# Designing a minibinder for an acidic patch on a DUF3052 protein

Carboxylates are costly to bury: a binder that covers them displaces their water and must offer something in return. That is the problem posed by the DUF3052 domain-containing protein of Actinomyces graevenitzii, where the site is a patch of loops and helices crowded with aspartate and glutamate.

Target sequence: MSLNHDGTTSAATRLGFEAGQIIQEYYFDDDADMALRAQLEEALGNQLVDEDYADVVDGAIAWWREEDGGVDELTDLLVDVAANLDGEGLIWVFTPKARSAGAVSPIVVEEAAGNAGMHATSARQVSDAWSGVRISSRRK

Starting minibinder, 79 residues: MEEEILKLSKPKRQRIKRLYFFFLSRKGLKPGSEEAEEKFAEFYDFLMEKAKERGDEVLIEFLENFPPEAFEYILKLRR

A model of the two together, with the target as the first chain:
């Protein structure tokens, strides 16, 4: 049980997701944090939907590494993500932690979010190997 | 050769496809063109470099067992 230092909440709640939400997953590969992913799916009560899911979603996560592109490519991804949201939604861009292979600066993610008409709200470590930037599709 | 490619998971096949389009975009090449096909060996080297940078053992092992021509089959989904 890993709830005591987090206070009281599941992985989904710590990321700002709620049970029952449909969350779309982008750029998934086996370097992703499988424990975090499993905890999120358990807390949601459903599986993450993949990039081919063609219906409205409540939010998204993306596993983004330096090799996946720069600001322009991430901007394009976030525009695609927004197209499947019904108005507002919560997005997390996970990047390999600083000083590891494929690390991406939060500044890059923040710039891409701004280009896509979104707002990066926080950055933090989300697991041993992954940092994350929280993005709201609601403009400030 | 197509059978060996299908042994890769869907995420791995998608990664190869995305890296290929990124590679071509940076060179100003159109997918499916003769110039793009002439660059498959260079793409193989690029892909191996990216796999090693991530420490992607699955992709490294796959690349070590296939000639550069194998990537045409992955891209066939587009063609």
């Amino acid at each position: 049980m890993s709830l005591n230092h987090d206070g009281t909440t599941s992985a989904a709640t710590r990321l700002g997701f709620e049970a029952g939400q449909i969350i779309q997953e982008y750029y998934f590969d086996d370097d992703a944090d499988m424990a975090l992913r499993a905890q999120l799916e358990e807390a949601l009560g459903n599986q993450l939907v993949d990039e081919d899911y063609a219906d409205v979603v409540d939010g998204a996560i993306a596993w983004w590494r330096e090799e996946d592109g720069g600001v322009d490519e991430l901007t394009d991804l976030l525009v695609d993500v927004a197209a499947n949201l019904d108005g507002e939604g919560l997005i997390w861009v996970f990047t390999p932690k600083a000083r590891s292979a494929g690390a991406v600066s939060p500044i890059v993610v923040e710039e891409a979010a701004g280009n896509a008409g979104m707002h990066a709200t926080s950055a933090r470590q989300v697991s041993d190997a992954w940092s994350g930037v929280r993005i709201s599709s609601r403009r400030k | 050769m197509e059978e060996e490619i299908l042994k890769l998971s869907k995420p791995k096949r998608q990664r190869i496809k995305r890296l290929y389009f990124f590679f071509l975009s940076r060179k100003g090449l159109k997918p499916g063109s003769e110039e793009a096909e002439e660059k498959f060996a260079e793409f193989y080297d690029f892909l191996m470099e990216k796999a090693k940078e991530r420490g992607d053992e699955v992709l490294i092992e796959f690349l070590e067992n296939f000639p550069p021509e194998a990537f045409e089959y992955i891209l066939k989904l587009r063609r």

All structures and binding changes here are computed from modelled interfaces, and none is measured. Every edit is to the binder, and each candidate is compared with the baseline, the best design so far.

## The central contacts of helices 2 and 3

Candidate 1 combines Lys12Arg, Arg15Val, Phe22Tyr and Arg54Met. Lys12 forms salt bridges with target Asp29 and Asp30, Arg15 with Glu67, and Arg54 with Asp29, Asp31 and Glu67; Phe22 grazes Glu67 and Gly69. If the budget covers only improvements, does this set qualify?

Prediction: It does not; binding goes down, and the model finds no reliable pose. Removing two arginines that pair with acids is a plausible cause, but the four edits cannot be judged separately.

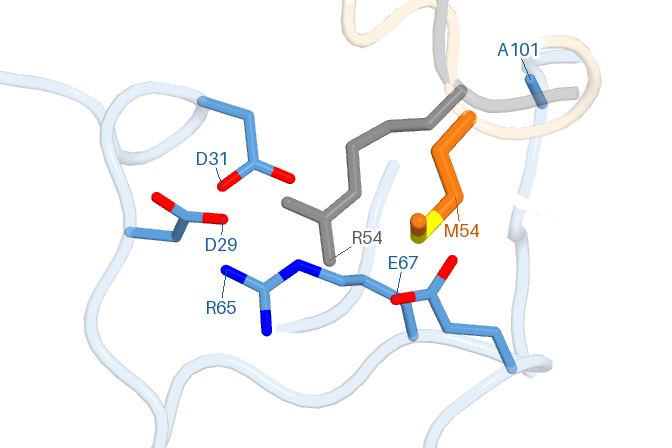
Arg54Met laid onto the baseline pose near target Asp29, Asp31, Arg65 and Glu67, with the old side chain gray, the new one orange and target residues blue. Each close-up shows one of several predicted models, with close polar atoms joined by dashes; the text counts only contacts that most of the models share.

Candidate 2 is Arg15Leu alone, replacing the arginine paired with target Glu67. Which way does affinity shift?

Prediction: Downward, again without a trustworthy pose. Leucine cannot form a salt bridge, so it probably leaves the carboxylate poorly compensated.

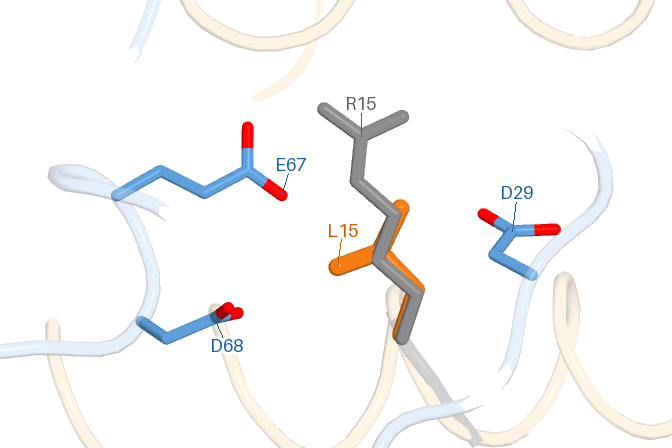
Arg15Leu laid onto the baseline pose near target Asp29, Glu67 and Asp68.

Candidate 3 is Phe22Pro, in helix 2, where the ring only brushes target Glu67 and Gly69. Is it harmful or helpful to the complex?

Prediction: Helpful, and it becomes the baseline. Pro22 has no lasting target contact, and proline usually strains a helix. The benefit may come from removing a bulky ring, though the contacts do not establish this.

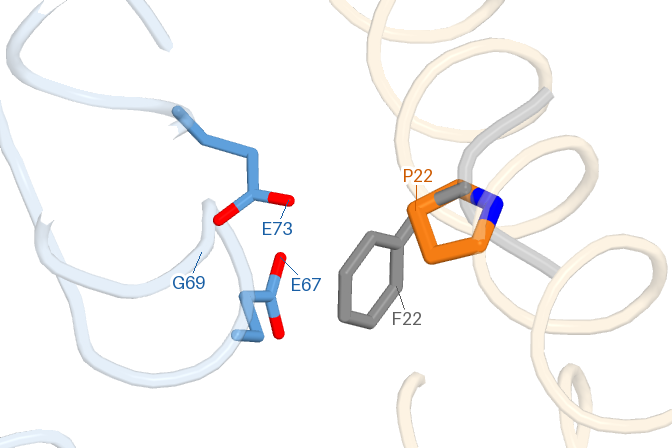
Phe22Pro with target Glu67, Gly69 and Glu73.

## Along helix 2

Candidate 4 is Gln14Arg. The glutamine hydrogen-bonds to target Glu51. With room only for edits that improve binding, does this one earn a place?

Prediction: It does; binding goes up, and Arg14 is carried forward. It lies against Glu51 and forms a salt bridge with Asp52. A longer, positive side chain seems well matched to this run of acids.

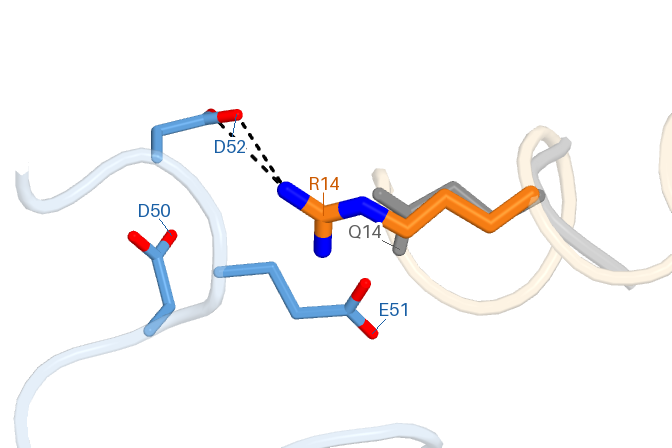
Gln14Arg with target Asp50, Glu51 and Asp52.

Candidate 5 is Leu19Trp, at a leucine in light contact with target Glu67. In which direction does affinity move?

Prediction: Sharply downward, with no dependable pose. The indole may be too large for the space beside Glu67.

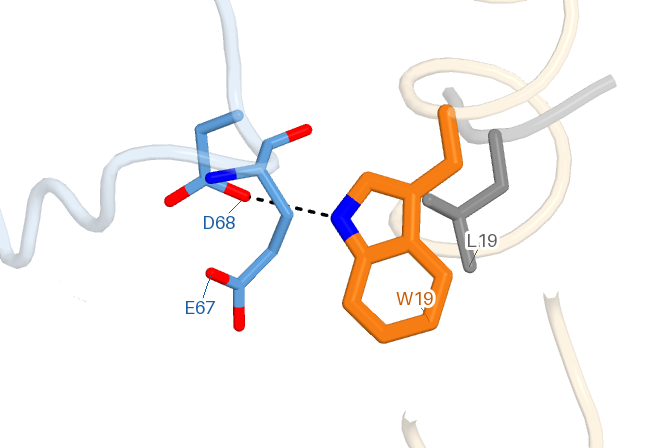
Leu19Trp with target Glu67 and Asp68.

Candidate 6 is Arg26Glu, reversing a charge that has no steady contact with the target. Does it help or harm?

Prediction: It helps, and Glu26 joins the baseline. The glutamate makes no steady contact either, so the interface offers no explanation. An effect on the binder's own charge balance is possible.

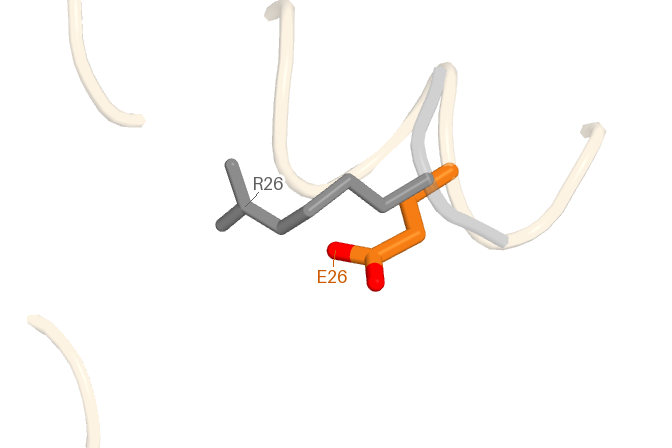
Arg26Glu, with no target residue close enough to be drawn.

## The later turns of helix 2

Candidate 7 is Pro22Val, replacing a proline that stays clear of the target. Is it worth a budget reserved for better binders?

Prediction: No; binding is flat, and Pro22 stays. Valine skims target Glu67, Asp68 and Gly69. Meanwhile binder Arg18 trades its salt bridge with Glu51 for one with Asp68 and approaches the like-charged Arg65. These changes may roughly cancel.

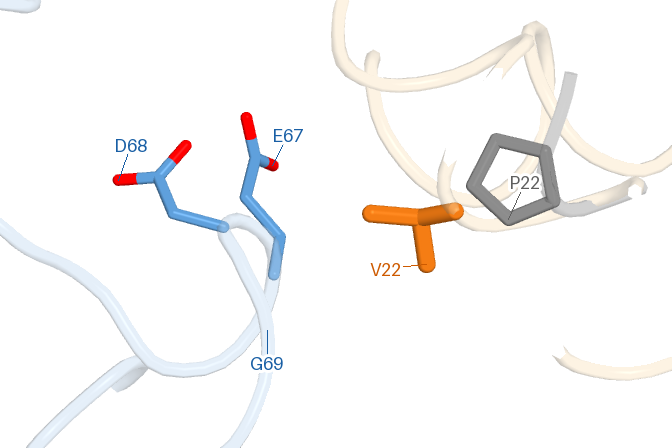
Pro22Val with target Glu67, Asp68 and Gly69.

Candidate 8 combines Pro22Val, Ser25Lys, Ala70Val and Arg78Lys. None of the four old residues touches the target consistently. Where does affinity go?

Prediction: Upward, and all four edits are kept. Lys25 rests against target Glu73 and forms a salt bridge with it, Val22 brushes Glu67 and Asp68, and Val70 and Lys78 make no steady contact. Binder Lys10 loses its bridge to Asp50. The new Glu73 pair is a tempting explanation, but no candidate tests Ser25Lys alone.

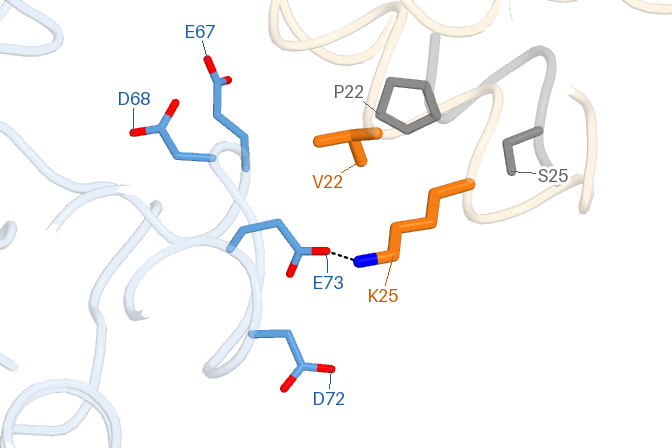
Ser25Lys and Pro22Val with target Glu67, Asp68, Asp72 and Glu73.

Candidate 9 is Lys25Tyr, at the lysine now packed against and paired with target Glu73. Is the complex better or worse for it?

Prediction: Much worse, and the pose becomes uncertain. Tyrosine can donate a hydrogen bond but has no positive charge, and its rigid ring may fit poorly beside Asp72 and Glu73.

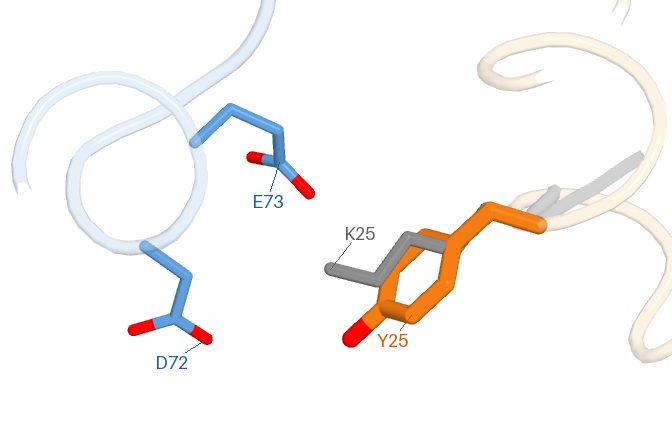
Lys25Tyr laid onto the baseline pose near target Asp72 and Glu73.

## The helix 2 face opposite the target's loops and Glu67

Candidate 10 is Arg18Tyr. The arginine packs against target Tyr27 and bridges to Glu51 and Asp68, although it sits close to Arg65. Does the edit qualify as an improvement worth paying for?

Prediction: It does not; binding falls steeply, and no convincing pose emerges. Any relief from repulsion by Arg65 is apparently outweighed by giving up the salt bridges or by accommodating the ring.

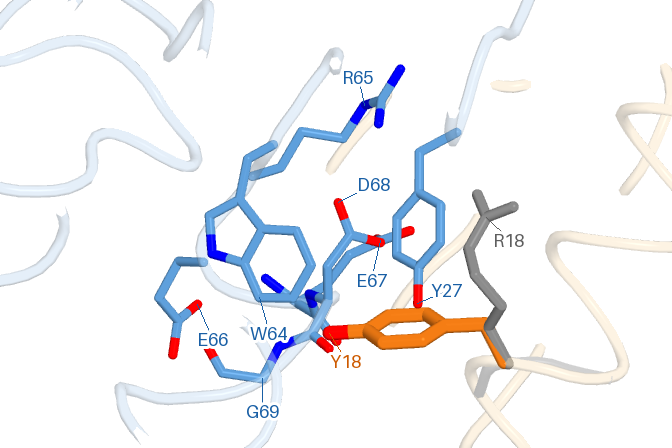
Arg18Tyr laid onto the baseline pose near target Tyr27, Arg65, Glu67 and Asp68.

Candidate 11 is Leu19Lys, where the leucine rests on target Glu67. Does affinity rise, fall or hold?

Prediction: It falls a long way. Lys19 still packs against Glu67 but forms no salt bridge. Binder Arg15 gains a bridge to Asp29 while nearing Arg65, and Arg14 loses its bridge to Asp50. Taken with the tryptophan result, this suggests that position 19 needs a moderately sized hydrophobic side chain, even beside an acid.

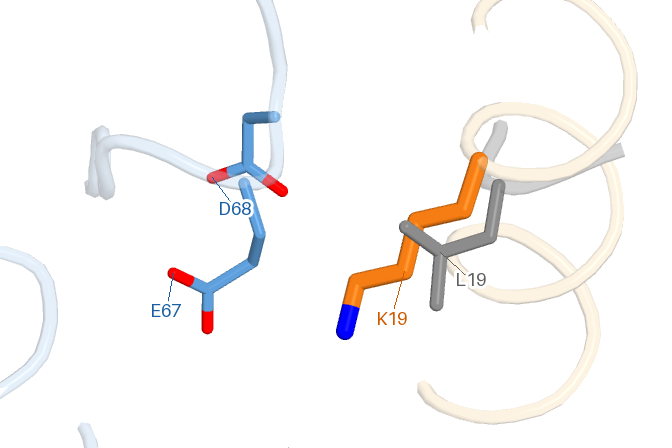
Leu19Lys with target Glu67 and Asp68.

Candidate 12 is Arg14Ser. In this baseline, Arg14 bridges to target Asp50 and Asp52 and lies against Glu51. Is the edit harmful or helpful?

Prediction: Harmful. Ser14 has no steady target contact, presumably being too short. Binder Lys10 picks up Asp50 and Arg79 picks up Asp52, but these substitutes do not appear to repay the loss.

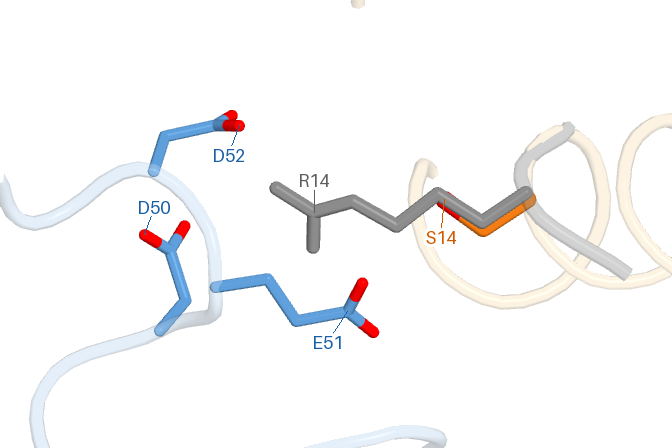
Arg14Ser with target Asp50, Glu51 and Asp52.

Candidate 13 is Val22Thr, at a valine that just reaches target Glu67 and Asp68. If only gains are funded, does it make the cut?

Prediction: No; binding is about level, and Val22 remains. Threonine grazes only Glu67, and binder Lys25 stops packing against Glu73. Proline, valine and threonine perform similarly, suggesting that this position tolerates compact side chains and contributes little directly.

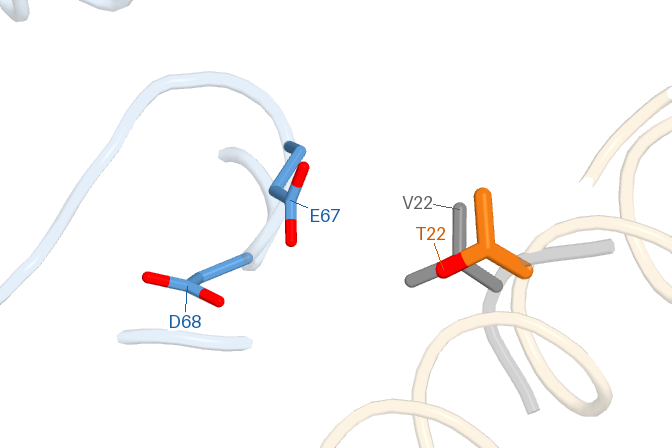
Val22Thr with target Glu67 and Asp68.

Candidate 14 is Arg14Ala, again replacing the arginine that spans target Asp50, Glu51 and Asp52. What direction does affinity take?

Prediction: Downward. Ala14 makes no lasting contact, and Lys10 and Arg79 step in as before. Binder Pro11 and Lys12 also lose their packing on Asp29, as does Arg54 on Arg65. Arginine now outperforms glutamine, serine and alanine here, which points to reach and positive charge as the useful properties.

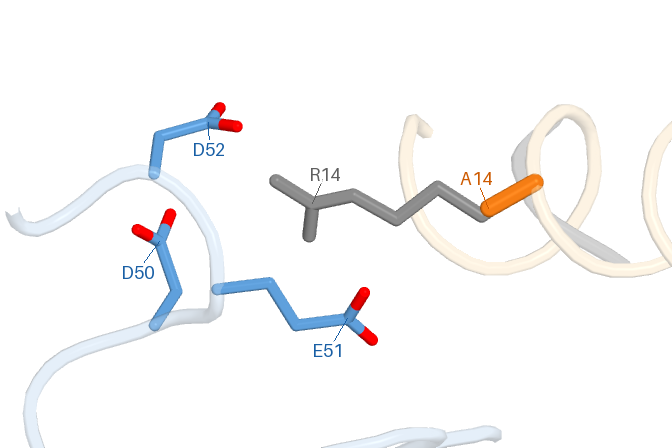
Arg14Ala with target Asp50, Glu51 and Asp52.

Candidate 15 is Arg15Lys, which keeps the charge at the position paired with target Glu67. Does the complex benefit or suffer?

Prediction: It suffers greatly. Lys15 packs and pairs with Asp29 instead of Glu67, while binder Pro11, Lys25 and Arg54 each lose a packing contact. Since leucine also does worse, this position probably depends on arginine's length and broad, hydrogen-bonding guanidinium group as well as its charge.

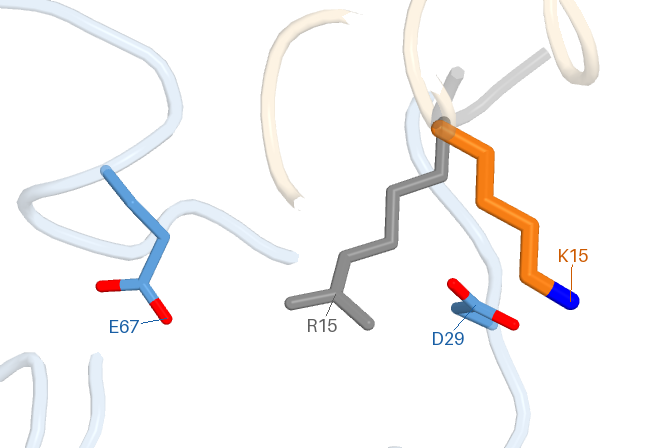
Arg15Lys with target Asp29 and Glu67.

## Helices 3 and 4

Candidate 16 is Arg54Phe, in helix 3. The arginine bridges to target Asp29, Asp31 and Glu67, and packs against Asp31 and the like-charged Arg65. Does this edit merit a share of a budget for improvements?

Prediction: It does not; binding drops heavily, and the pose shifts. Phe54 rests on Glu67 with no salt bridges. Binder Arg14 leaves Asp50 and Asp52, now pairing with Glu51 and touching Tyr27. Arg54 thus seems to help hold the whole binder in register.

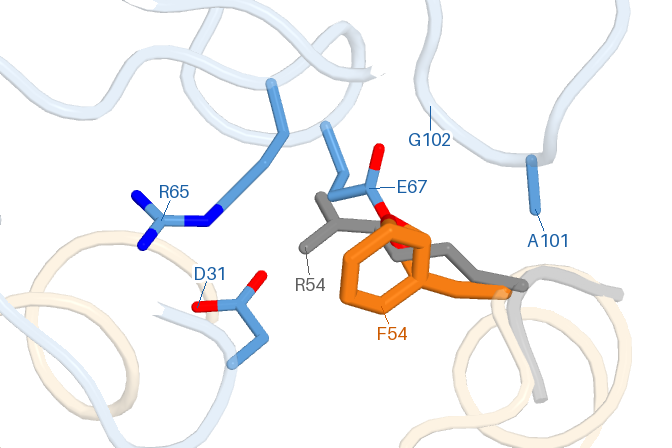
Arg54Phe, with the old binder laid onto the new pose, near target Asp31, Arg65, Glu67 and Ala101.

Candidate 17 is Val58Ser, in helix 4, at a residue without steady target contact. Which way, if either, does affinity shift?

Prediction: Neither; it is likely unchanged, and Val58 is retained. Serine does not engage the target either, consistent with a position outside the working interface.

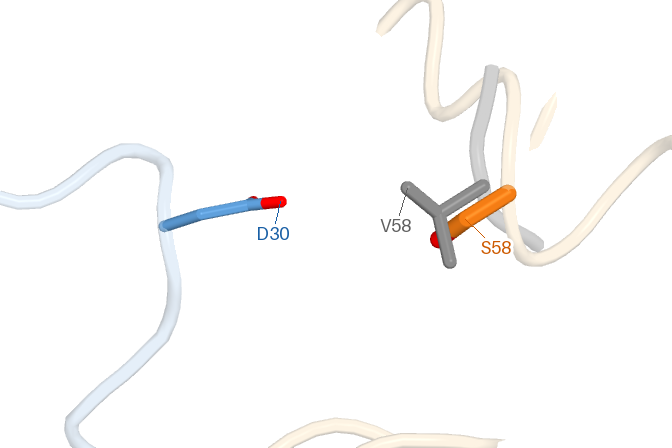
Val58Ser with target Asp30.

Candidate 18 is Lys50Leu, in helix 3, where the binder's lysine only grazes target Glu67. Is it helpful or harmful?

Prediction: Helpful, and it becomes the baseline. Leu50 packs against Glu67, and binder Arg15 gains bridges to Asp29 and Asp31. Arg14 loses its bridge to target Asp50, and Pro11 and Lys25 each lose a packing contact. The lysine had no salt bridge to sacrifice, and leucine may fit better against the glutamate's aliphatic stem.

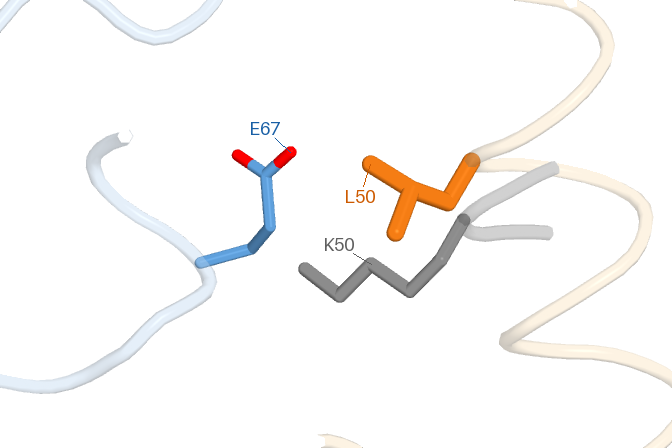
Lys50Leu with target Glu67.

## The interface as a whole

The best design is candidate 18. Relative to the start, it carries Gln14Arg, Phe22Val, Ser25Lys, Arg26Glu, Lys50Leu, Ala70Val and Arg78Lys. It is predicted to bind far better, with a confidently modelled interface.

Final sequence: MEEEILKLSKPKRRRIKRLYFVFLKEKGLKPGSEEAEEKFAEFYDFLMELAKERGDEVLIEFLENFPPEVFEYILKLKR

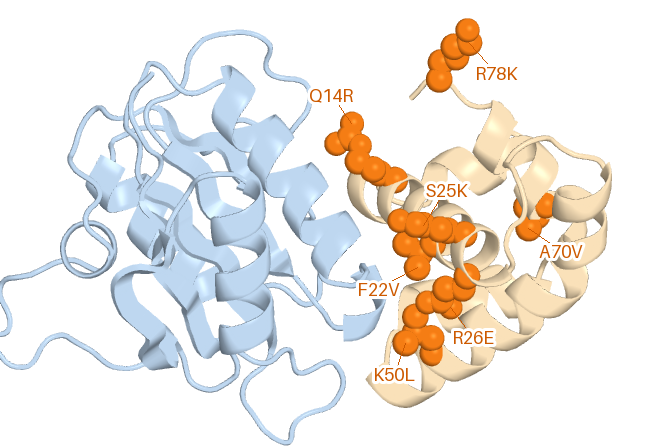
The whole final complex, with the target pale blue, the binder pale orange and side chains that differ from the start shown as orange spheres.

The predictions favor a helix 2 lined with long, positive side chains, each placed to meet particular target acids. Arg14 pairs with Glu51 and Asp52. Arg15 reaches Asp29, Asp31, Glu67 and Asp68. Arg18 pairs with Glu51 while resting on Tyr27, and Lys25 meets Glu73. From helix 3, Arg54 bridges to Glu67 and touches Ala101. Binder Lys10, Pro11 and Lys12 contact target Asp52, Phe28 and the Asp29–Asp30 pair, respectively, though none is tested alone.

Positive charge is not favored everywhere. Around target Glu67, the modelled preference is for arginines at binder positions 15 and 54 to supply the charge, and leucines at 19 and 50 to supply the packing. Position 22 does well with a compact residue, and glutamate beats arginine at 26 for reasons the contacts leave open.

The predictions argue against aromatic rings at 18, 19, 25 and 54, short side chains at 14, lysine at 19, and replacing Arg15, even with lysine.